A single phenylalanine stood out in this site on the target, bacterial integration host factor subunit beta. It lay on a helix beside a glycine, with aliphatic side chains around it and acidic ones farther out.

Target sequence: MTKADIVRMIAQSTGLTKTDTSAVVDGFIEAVIEALQEGEHIEIRGFGTFKSVSRAPRTGRNPRTGSEVKISRRRAPVFKPSKDLRARVEDNGTPTGADKDAVWEEEKAA

The starting binder, a 76-residue helical miniprotein: SSEKEKLIKELEELAEELEKLAPGDPAIQFIVEAAKYYARMARRRSGDEEKIIKRLKRFIKILKKLLKREKALAAQ

The two are predicted to dock like this:
Amino acid sequence: MTKADIVRMIAQSTGLTKTDTSAVVDGFIEAVIEALQEGEHIEIRGFGTFKSVSRAPRTGRNPRTGSEVKISRRRAPVFKPSKDLRARVEDNGTPTGADKDAVWEEEKAA
Amino acid sequence: SSEKEKLIKELEELAEELEKLAPGDPAIQFIVEAAKYYARMARRRSGDEEKIIKRLKRFIKILKKLLKREKALAAQ
Repeated sequence: MTKADIVRMIAQSTGLTKTDTSAVVDGFIEAVIEALQEGEHIEIRGFGTFKSVSRAPRTGRNPRTGSEVKISRRRAPVFKPSKDLRARVEDNGTPTGADKDAVWEEEKAA
Repeated sequence: SSEKEKLIKELEELAEELEKLAPGDPAIQFIVEAAKYYARMARRRSGDEEKIIKRLKRFIKILKKLLKREKALAAQ
């Protein structure tokens, strides 16, 4: 499944053109990128959080010379799945997934 | 700028209105979230104002189109 497939699905569901839908998807991606560049996060409830993690500056060692080397702060993008997302993905893979799904559906209905 | 701030406020208001009209529609709610996060980013960004204003106007146009559609469906 590609970005273009996702754009097509959303366009079909909303009645938007593919061009307008692509602009929305691109705008969201841009917002995530810029938030992570600024050290902020994007939380999507029930799904997860896009965030950046950074390592504190530290001292390492050059393996060729043995000399001390200063390792600068670096940011890396990560995605932290929510508990709901993890549970929904995990339930499809358990030996009793069908039984768990039935119980889950009754709890939602209650 | 004043124009940027006005567009951000309008976009946020439209997104909130659309969120209420179609709370169970996953595609609409994605578009609502995308608009809200873009507005938040635009509020903080001090550069590329011309590009940001153009995209804000594009989002506003899209949300207005969806609002018209959802209001028409609700009237059925």

All structures and binding effects here were computed estimates, which experiments would have to confirm.

Target residues are always labelled as such below; all others belong to the binder. Binder helix 2 lay across target F28, while helix 3 covered target L16, D20 and V24. Each mutant was made from the best design so far, and its substitutions were carried forward only if predicted binding improved.

The first mutant combined M41F and R58E. M41, on helix 2, had rested against target A31 and E34, and R58, on helix 3, had paired with target D20 and touched target A23. The predicted interface was likely worse than that of the starting design. F41 kept only target E34, and K61 took over the salt bridge to target D20. Poorer packing or the new negative charge could have been responsible.

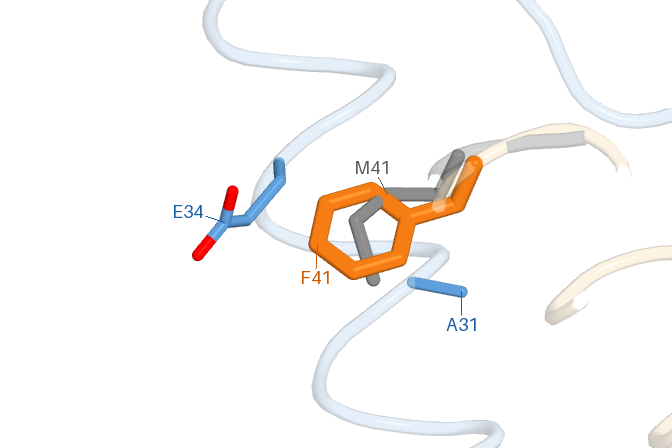
M41F beside target A31 and E34, with the old side chain gray, the new one orange and target residues blue. Throughout, dashed lines are the polar contacts of just the one model drawn; a bond that most other predictions lack is treated as absent in the text.

Next came D25A and F30Y. Loop residue D25 had grazed target S13, while F30, on helix 2, had nestled among target I10, V25 and F28. Under these substitutions, modelled binding was worse. Neither new residue held a steady contact, and R69 lost contacts with target S13 and T14. A hydroxyl group was probably unwelcome in so nonpolar a patch.

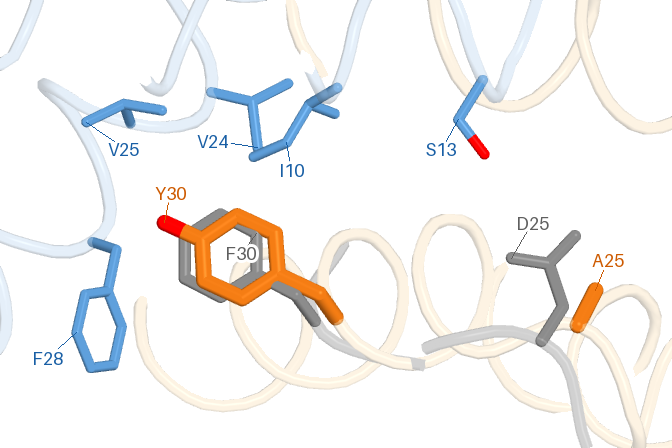
F30Y and D25A near target I10, S13, V25 and F28.

In the A27T, R69H mutant, the original helix 2 alanine had only brushed target I10, S13 and T14, and the helix 3 arginine had hydrogen-bonded to the backbone of the latter two. The computed verdict was impairment. T27 packed against target I10 and T14, but H69 made no lasting contact and F30 lost target V25. Histidine was plausibly too short to replace arginine.

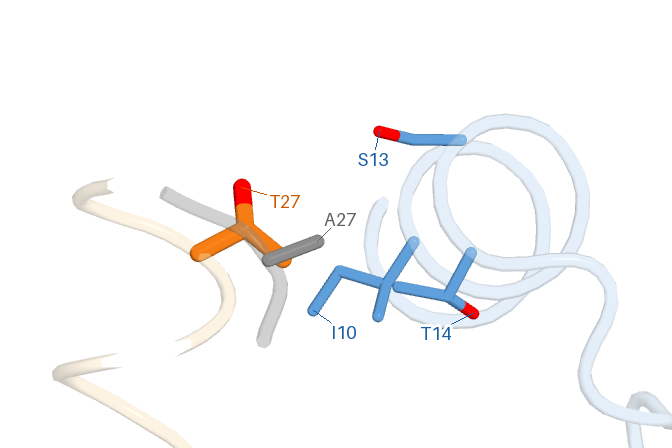
A27T with target I10, S13 and T14.

K51R, R58E and K61R all fell on helix 3. K51 had scarcely reached target E30, R58 had bridged to target D20, and K61 had lacked a steady partner. This set was predicted to outperform the starting design and was kept. R51 formed salt bridges with target E30 and E34, R61 took over target D20, and R55 gained a hydrogen bond to the backbone of target A23. Arginine's reach and broad charged group probably suited these acids, although no substitution was tested alone.

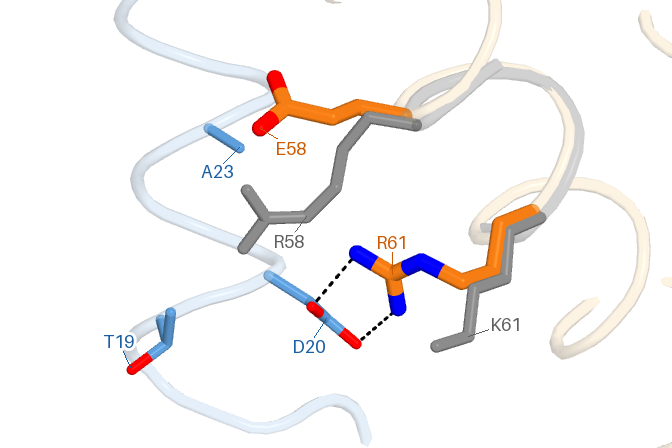
R58E and K61R near target T19, D20 and A23.

Y38I and I62W replaced a helix 2 tyrosine lying over target G27 and E30 and a helix 3 isoleucine seated against target L16, D20 and V24. The modelled interface was likely far worse than that of the best design so far. The binder could not be placed reliably, so new contacts were unknown. Tryptophan may have been too bulky, and isoleucine a poor cover for the flat surface at a glycine.

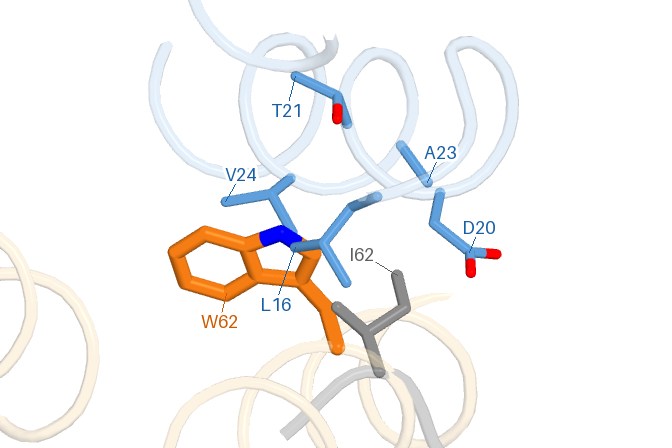
I62W among target L16, D20, A23 and V24.

F30W, R55W and I62N came together. F30 and I62 had occupied their nonpolar patches, and R55, on helix 3, had contacted target A23, G27 and E30. Predicted binding was much worse, with no dependable arrangement of the complex. Disturbing both patches and a salt bridge at once was probably too much.

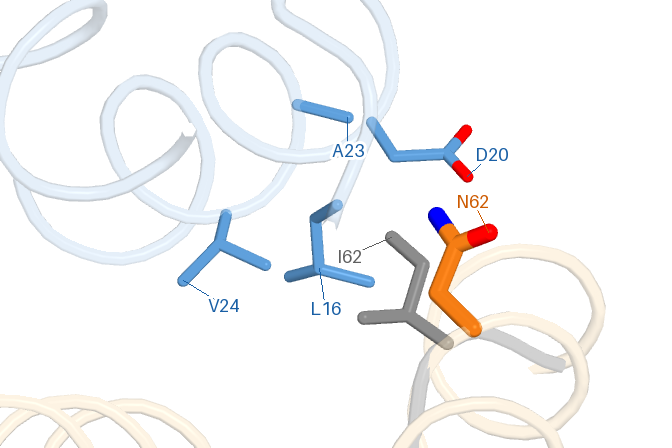
I62N, overlaid on the earlier design's pose, with target L16, D20, A23 and V24.

Another mutant carried Y37E and I62K. Y37, on helix 2, had leaned on target I42 and hydrogen-bonded to the backbone of target E43, while I62 had touched target L16, D20 and V24. The computed verdict was severe impairment. No trustworthy complex emerged, plausibly because both substitutions put charges against nonpolar surface, where shedding water is costly.

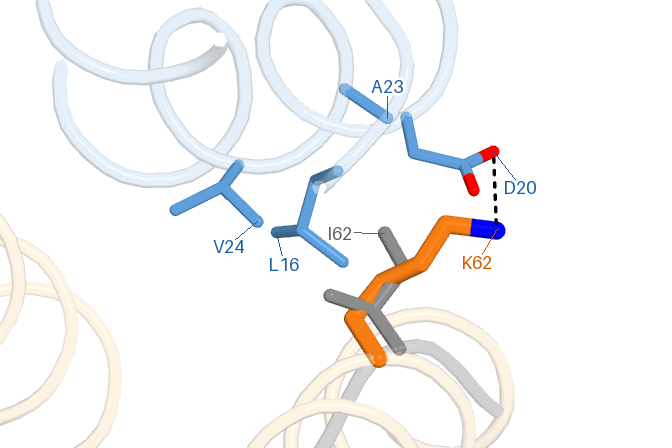
I62K with target L16, D20, A23 and V24.

Y38T and R61E changed the ring over target G27 and E30 and the arginine paired with target D20. The pair was predicted to underperform the best design so far. T38 only skimmed target G27 and A31, E61 found no partner, and R55 lost its bridge to target E30. Reduced coverage and lost charge pairing may both have mattered.

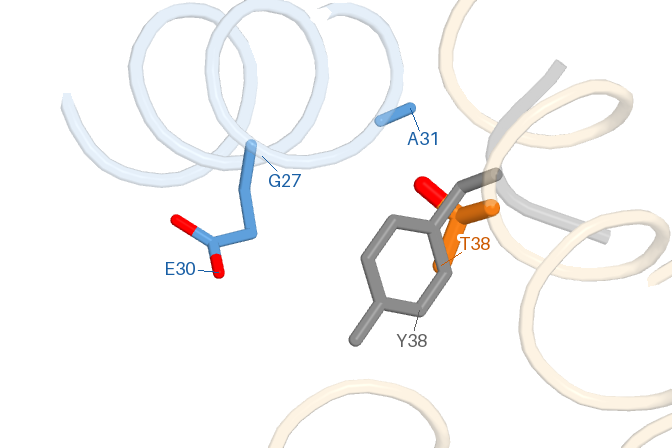
Y38T beside target G27, E30 and A31.

A34S and R44M, on helix 2, accompanied E58P. A34 had sat against target F28, R44 had bridged to target E40, and E58 had grazed target A23. The predicted interface was likely far worse. S34 still met target F28, but M44 hardly reached target E38 and E40. The lost salt bridge, a hydroxyl against the aromatic ring and a proline straining helix 3 were all plausible causes.

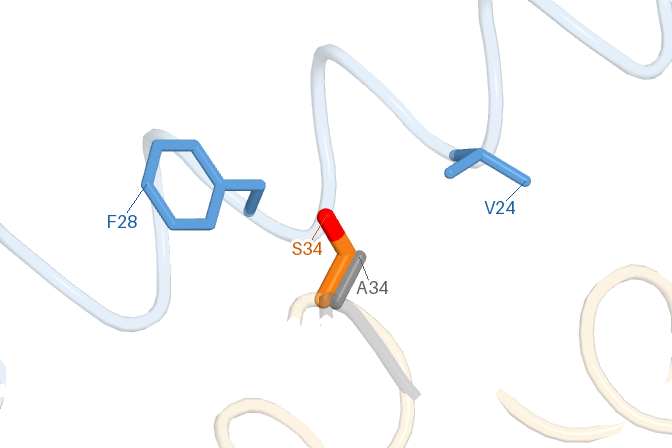
A34S with target V24 and F28.

A34W and K65Y replaced the same alanine and a helix 3 lysine paired with target D20. Under these substitutions, modelled binding was far worse, and the binder's position became uncertain. The close approach to target F28 probably left no room for tryptophan, though the missing lysine could have contributed.

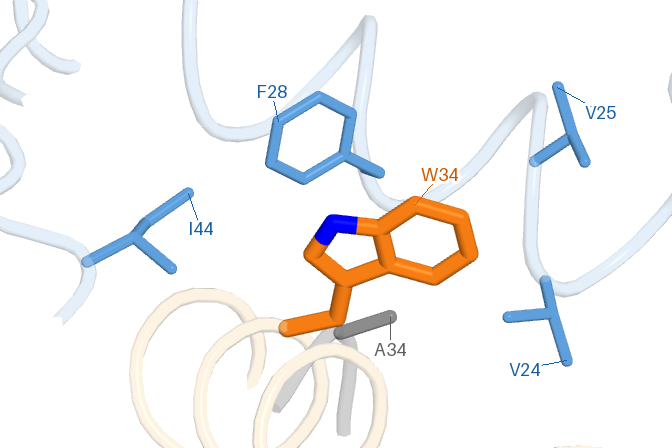
A34W near target V24, V25, F28 and I44.

F59Y came with K65E. F59, on helix 3, had covered target V24 and G27, and K65 had bridged to target D20. The computed verdict was essentially no change. Y59 kept that packing and added hydrogen bonds to the backbone of target V24 and F28, while E65 sat near the like charge of target D20. A gain and a penalty may have cancelled, or both may have been small.

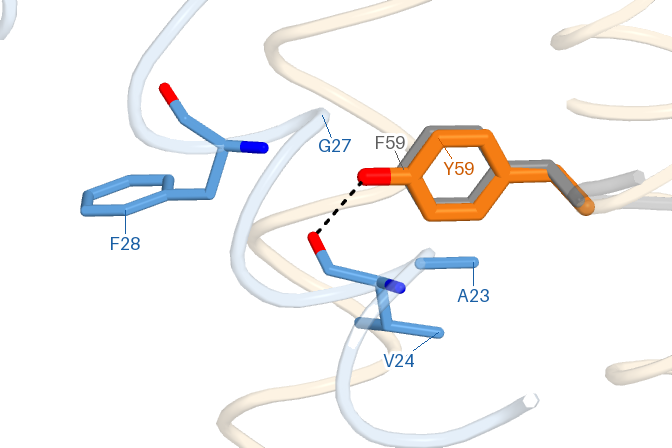
F59Y with target A23, V24, G27 and F28.

K65H and L66F altered neighbours on helix 3 that had contacted target D20 and L16, respectively. This mutant was predicted to underperform by a wide margin and yielded no reliable complex. Since the previous mutant had tolerated losing K65, suspicion fell on the larger ring at position 66, without proof.

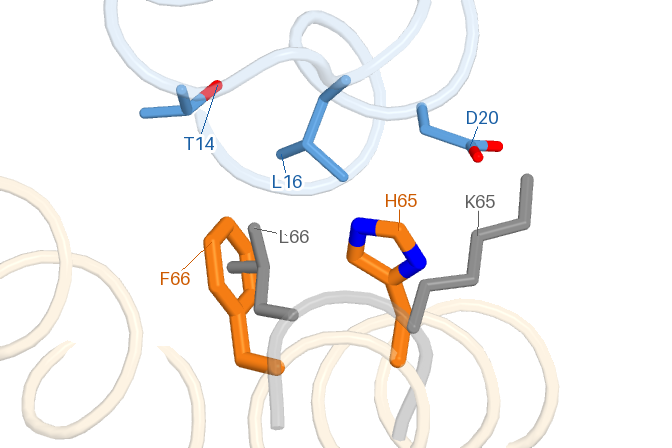
L66F and K65H near target T14, L16 and D20.

I28V and F30V shortened two helix 2 side chains, one grazing target T14 and the other meeting target I10, V25 and F28. The modelled interface was likely worse than that of the best design so far. V28 behaved much like the isoleucine, but V30 kept only a faint touch on target I10. Valine was apparently too small to span the patch.

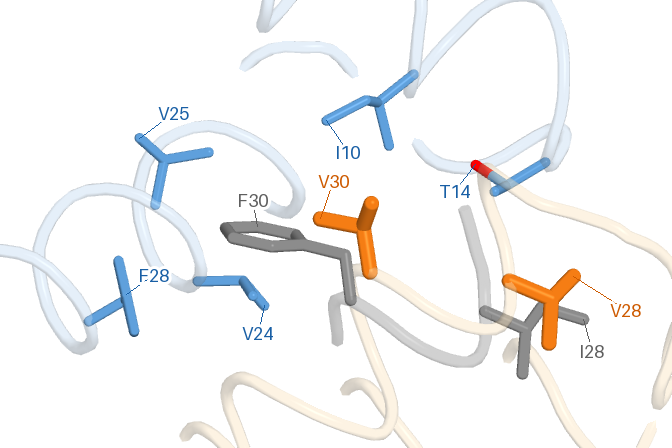
F30V and I28V with target I10, T14, V25 and F28.

F30V was then paired with I62N, changing the residues against target F28 and target L16 together. Predicted binding was far worse. V30 had no steady contact, whereas N62 stayed against target L16, D20 and V24 and hydrogen-bonded to the backbone of target D20. The larger setback than in the preceding mutant suggested that this bond did not repay burying a polar amide.

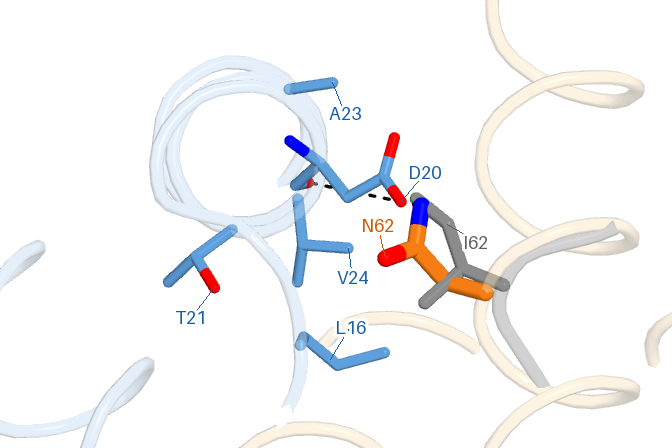
I62N among target L16, D20, T21, A23 and V24.

R61K, I62E and R69D followed. R61 had paired with target D20, I62 had packed beside that aspartate, and R69 had bonded to the backbone of target T14. The computed verdict was heavy impairment, with no credible placement of the binder. A glutamate at position 62 would presumably have faced both nonpolar surroundings and repulsion from target D20.

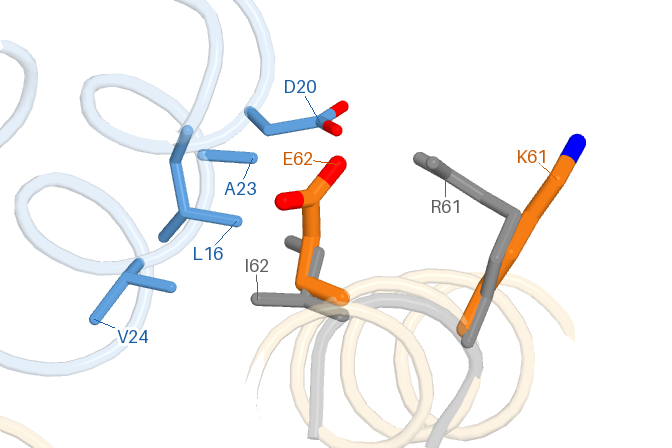
I62E and R61K, overlaid on the earlier design's pose, with target L16, D20, A23 and V24.

Y37L and R45K replaced the tyrosine contacting target I42 and E43 and a loop arginine bridging to target E34. The pair was predicted to outperform the best design so far and was carried forward. L37 gave up the backbone hydrogen bond but packed against target F28, A31 and I42. K45 kept the salt bridge and added packing on target E34, and Y38 gained a hydrogen bond to target E30. Broader nonpolar contact was a likely reason, though the two substitutions could not be separated.

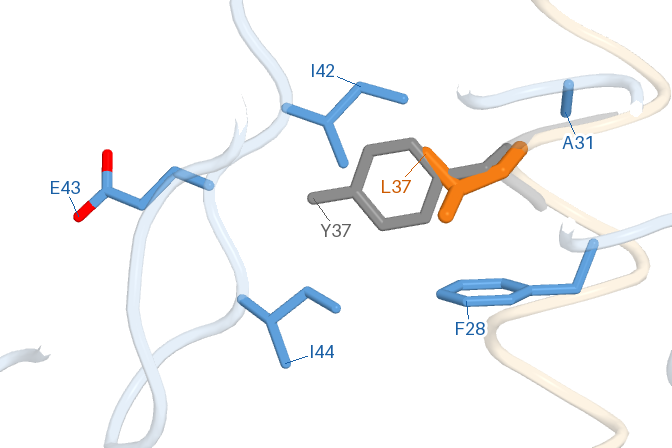
Y37L with target F28, A31, I42 and E43.

E13R, on helix 1, and E33L, on helix 2, replaced glutamates that had made no steady target contact. The predicted interface was likely better than that of the best design so far, and both were kept. R13 still had no partner, but L33 settled against target F28 and I44. Leucine probably extended the hydrophobic interface, and removing two negative charges may also have helped near this acidic site.

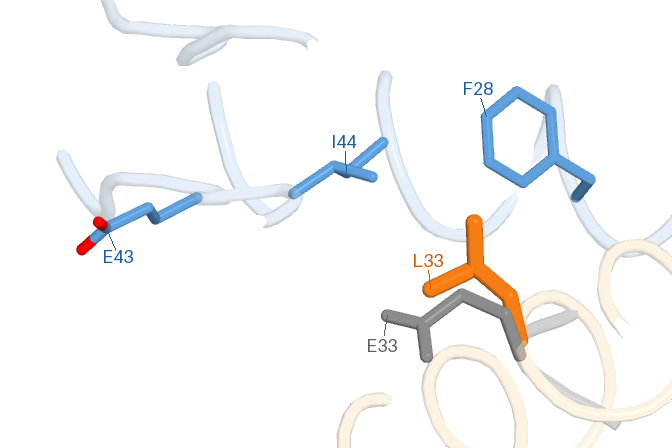
E33L beside target F28, E43 and I44.

L33K, A34K and R69A changed the leucine on target F28 and I44, the alanine on target F28 and the arginine bonded to target T14. Under this set, modelled binding was much worse, and no convincing complex formed. Two lysines facing the hydrophobic patch were a likely cause, perhaps compounded by the lost hydrogen bond.

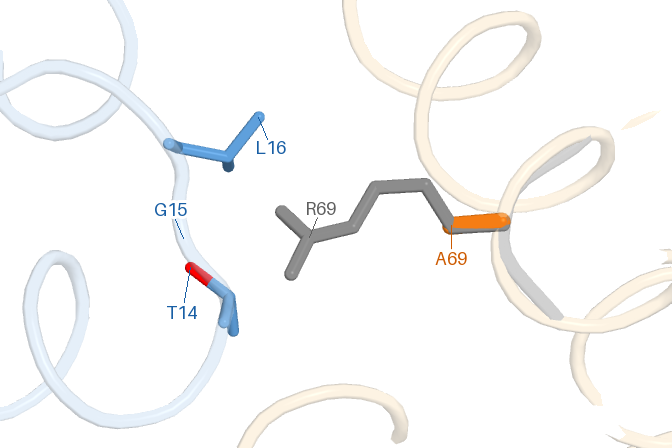
R69A, overlaid on the earlier design's pose, with target T14, G15 and L16.

L37I and R61A replaced the leucine against target F28 and I42 and the arginine paired with target D20. The computed verdict was little or no change. I37 kept both contacts and A61 made none, while L33 lost target F28 and R44 its bridge to target E38. The contacts did not readily explain the tie, although K65 may have sufficed for target D20.

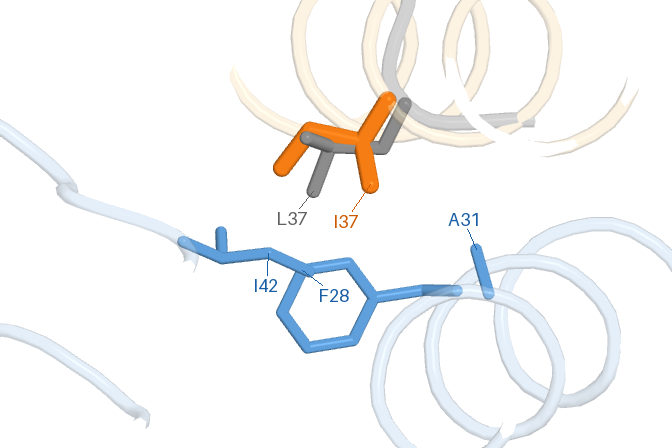
L37I with target F28, A31 and I42.

The best design overall therefore carried E13R, E33L, Y37L, R45K, K51R, R58E and K61R. Its interface was modelled with confidence, and it was predicted to bind far better than the start.

Final sequence: SSEKEKLIKELERLAEELEKLAPGDPAIQFIVLAAKLYARMARRKSGDEERIIKRLKEFIRILKKLLKREKALAAQ

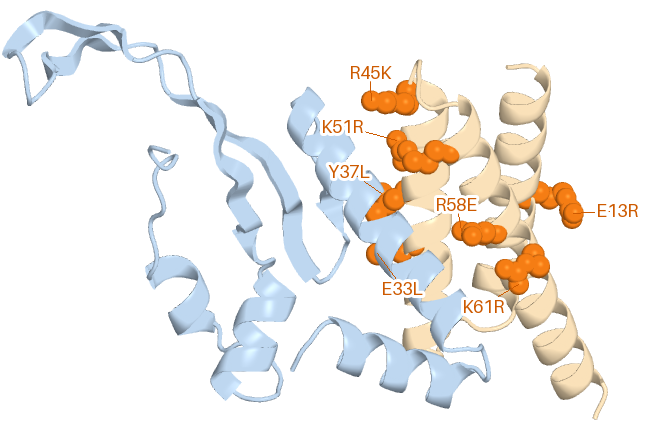
The whole final complex, with the target pale blue, the binder pale orange and side chains differing from the start as orange spheres.

The predictions favored a closely fitted hydrophobic centre. Around target F28, that meant phenylalanine at binder position 30, leucine at 33, a small alanine at 34, and leucine or isoleucine at 37. Along target L16, V24 and G27, it meant tyrosine at 38, phenylalanine or tyrosine at 59, isoleucine at 62 and leucine at 66.

Around that centre, they favored long, positive side chains: R40 and R44 toward target E40, K45, R51 and R55 toward target E30 and E34, and R61 or K65 toward target D20, with R69 reaching the backbone of target T14. The changes to avoid, judging from substitutions made in combination, were polar or charged residues at 34 and 62, large rings at 34, 62 and 66, replacements for F30, smaller side chains at 38, charges at 33 and 37, and proline within helix 3.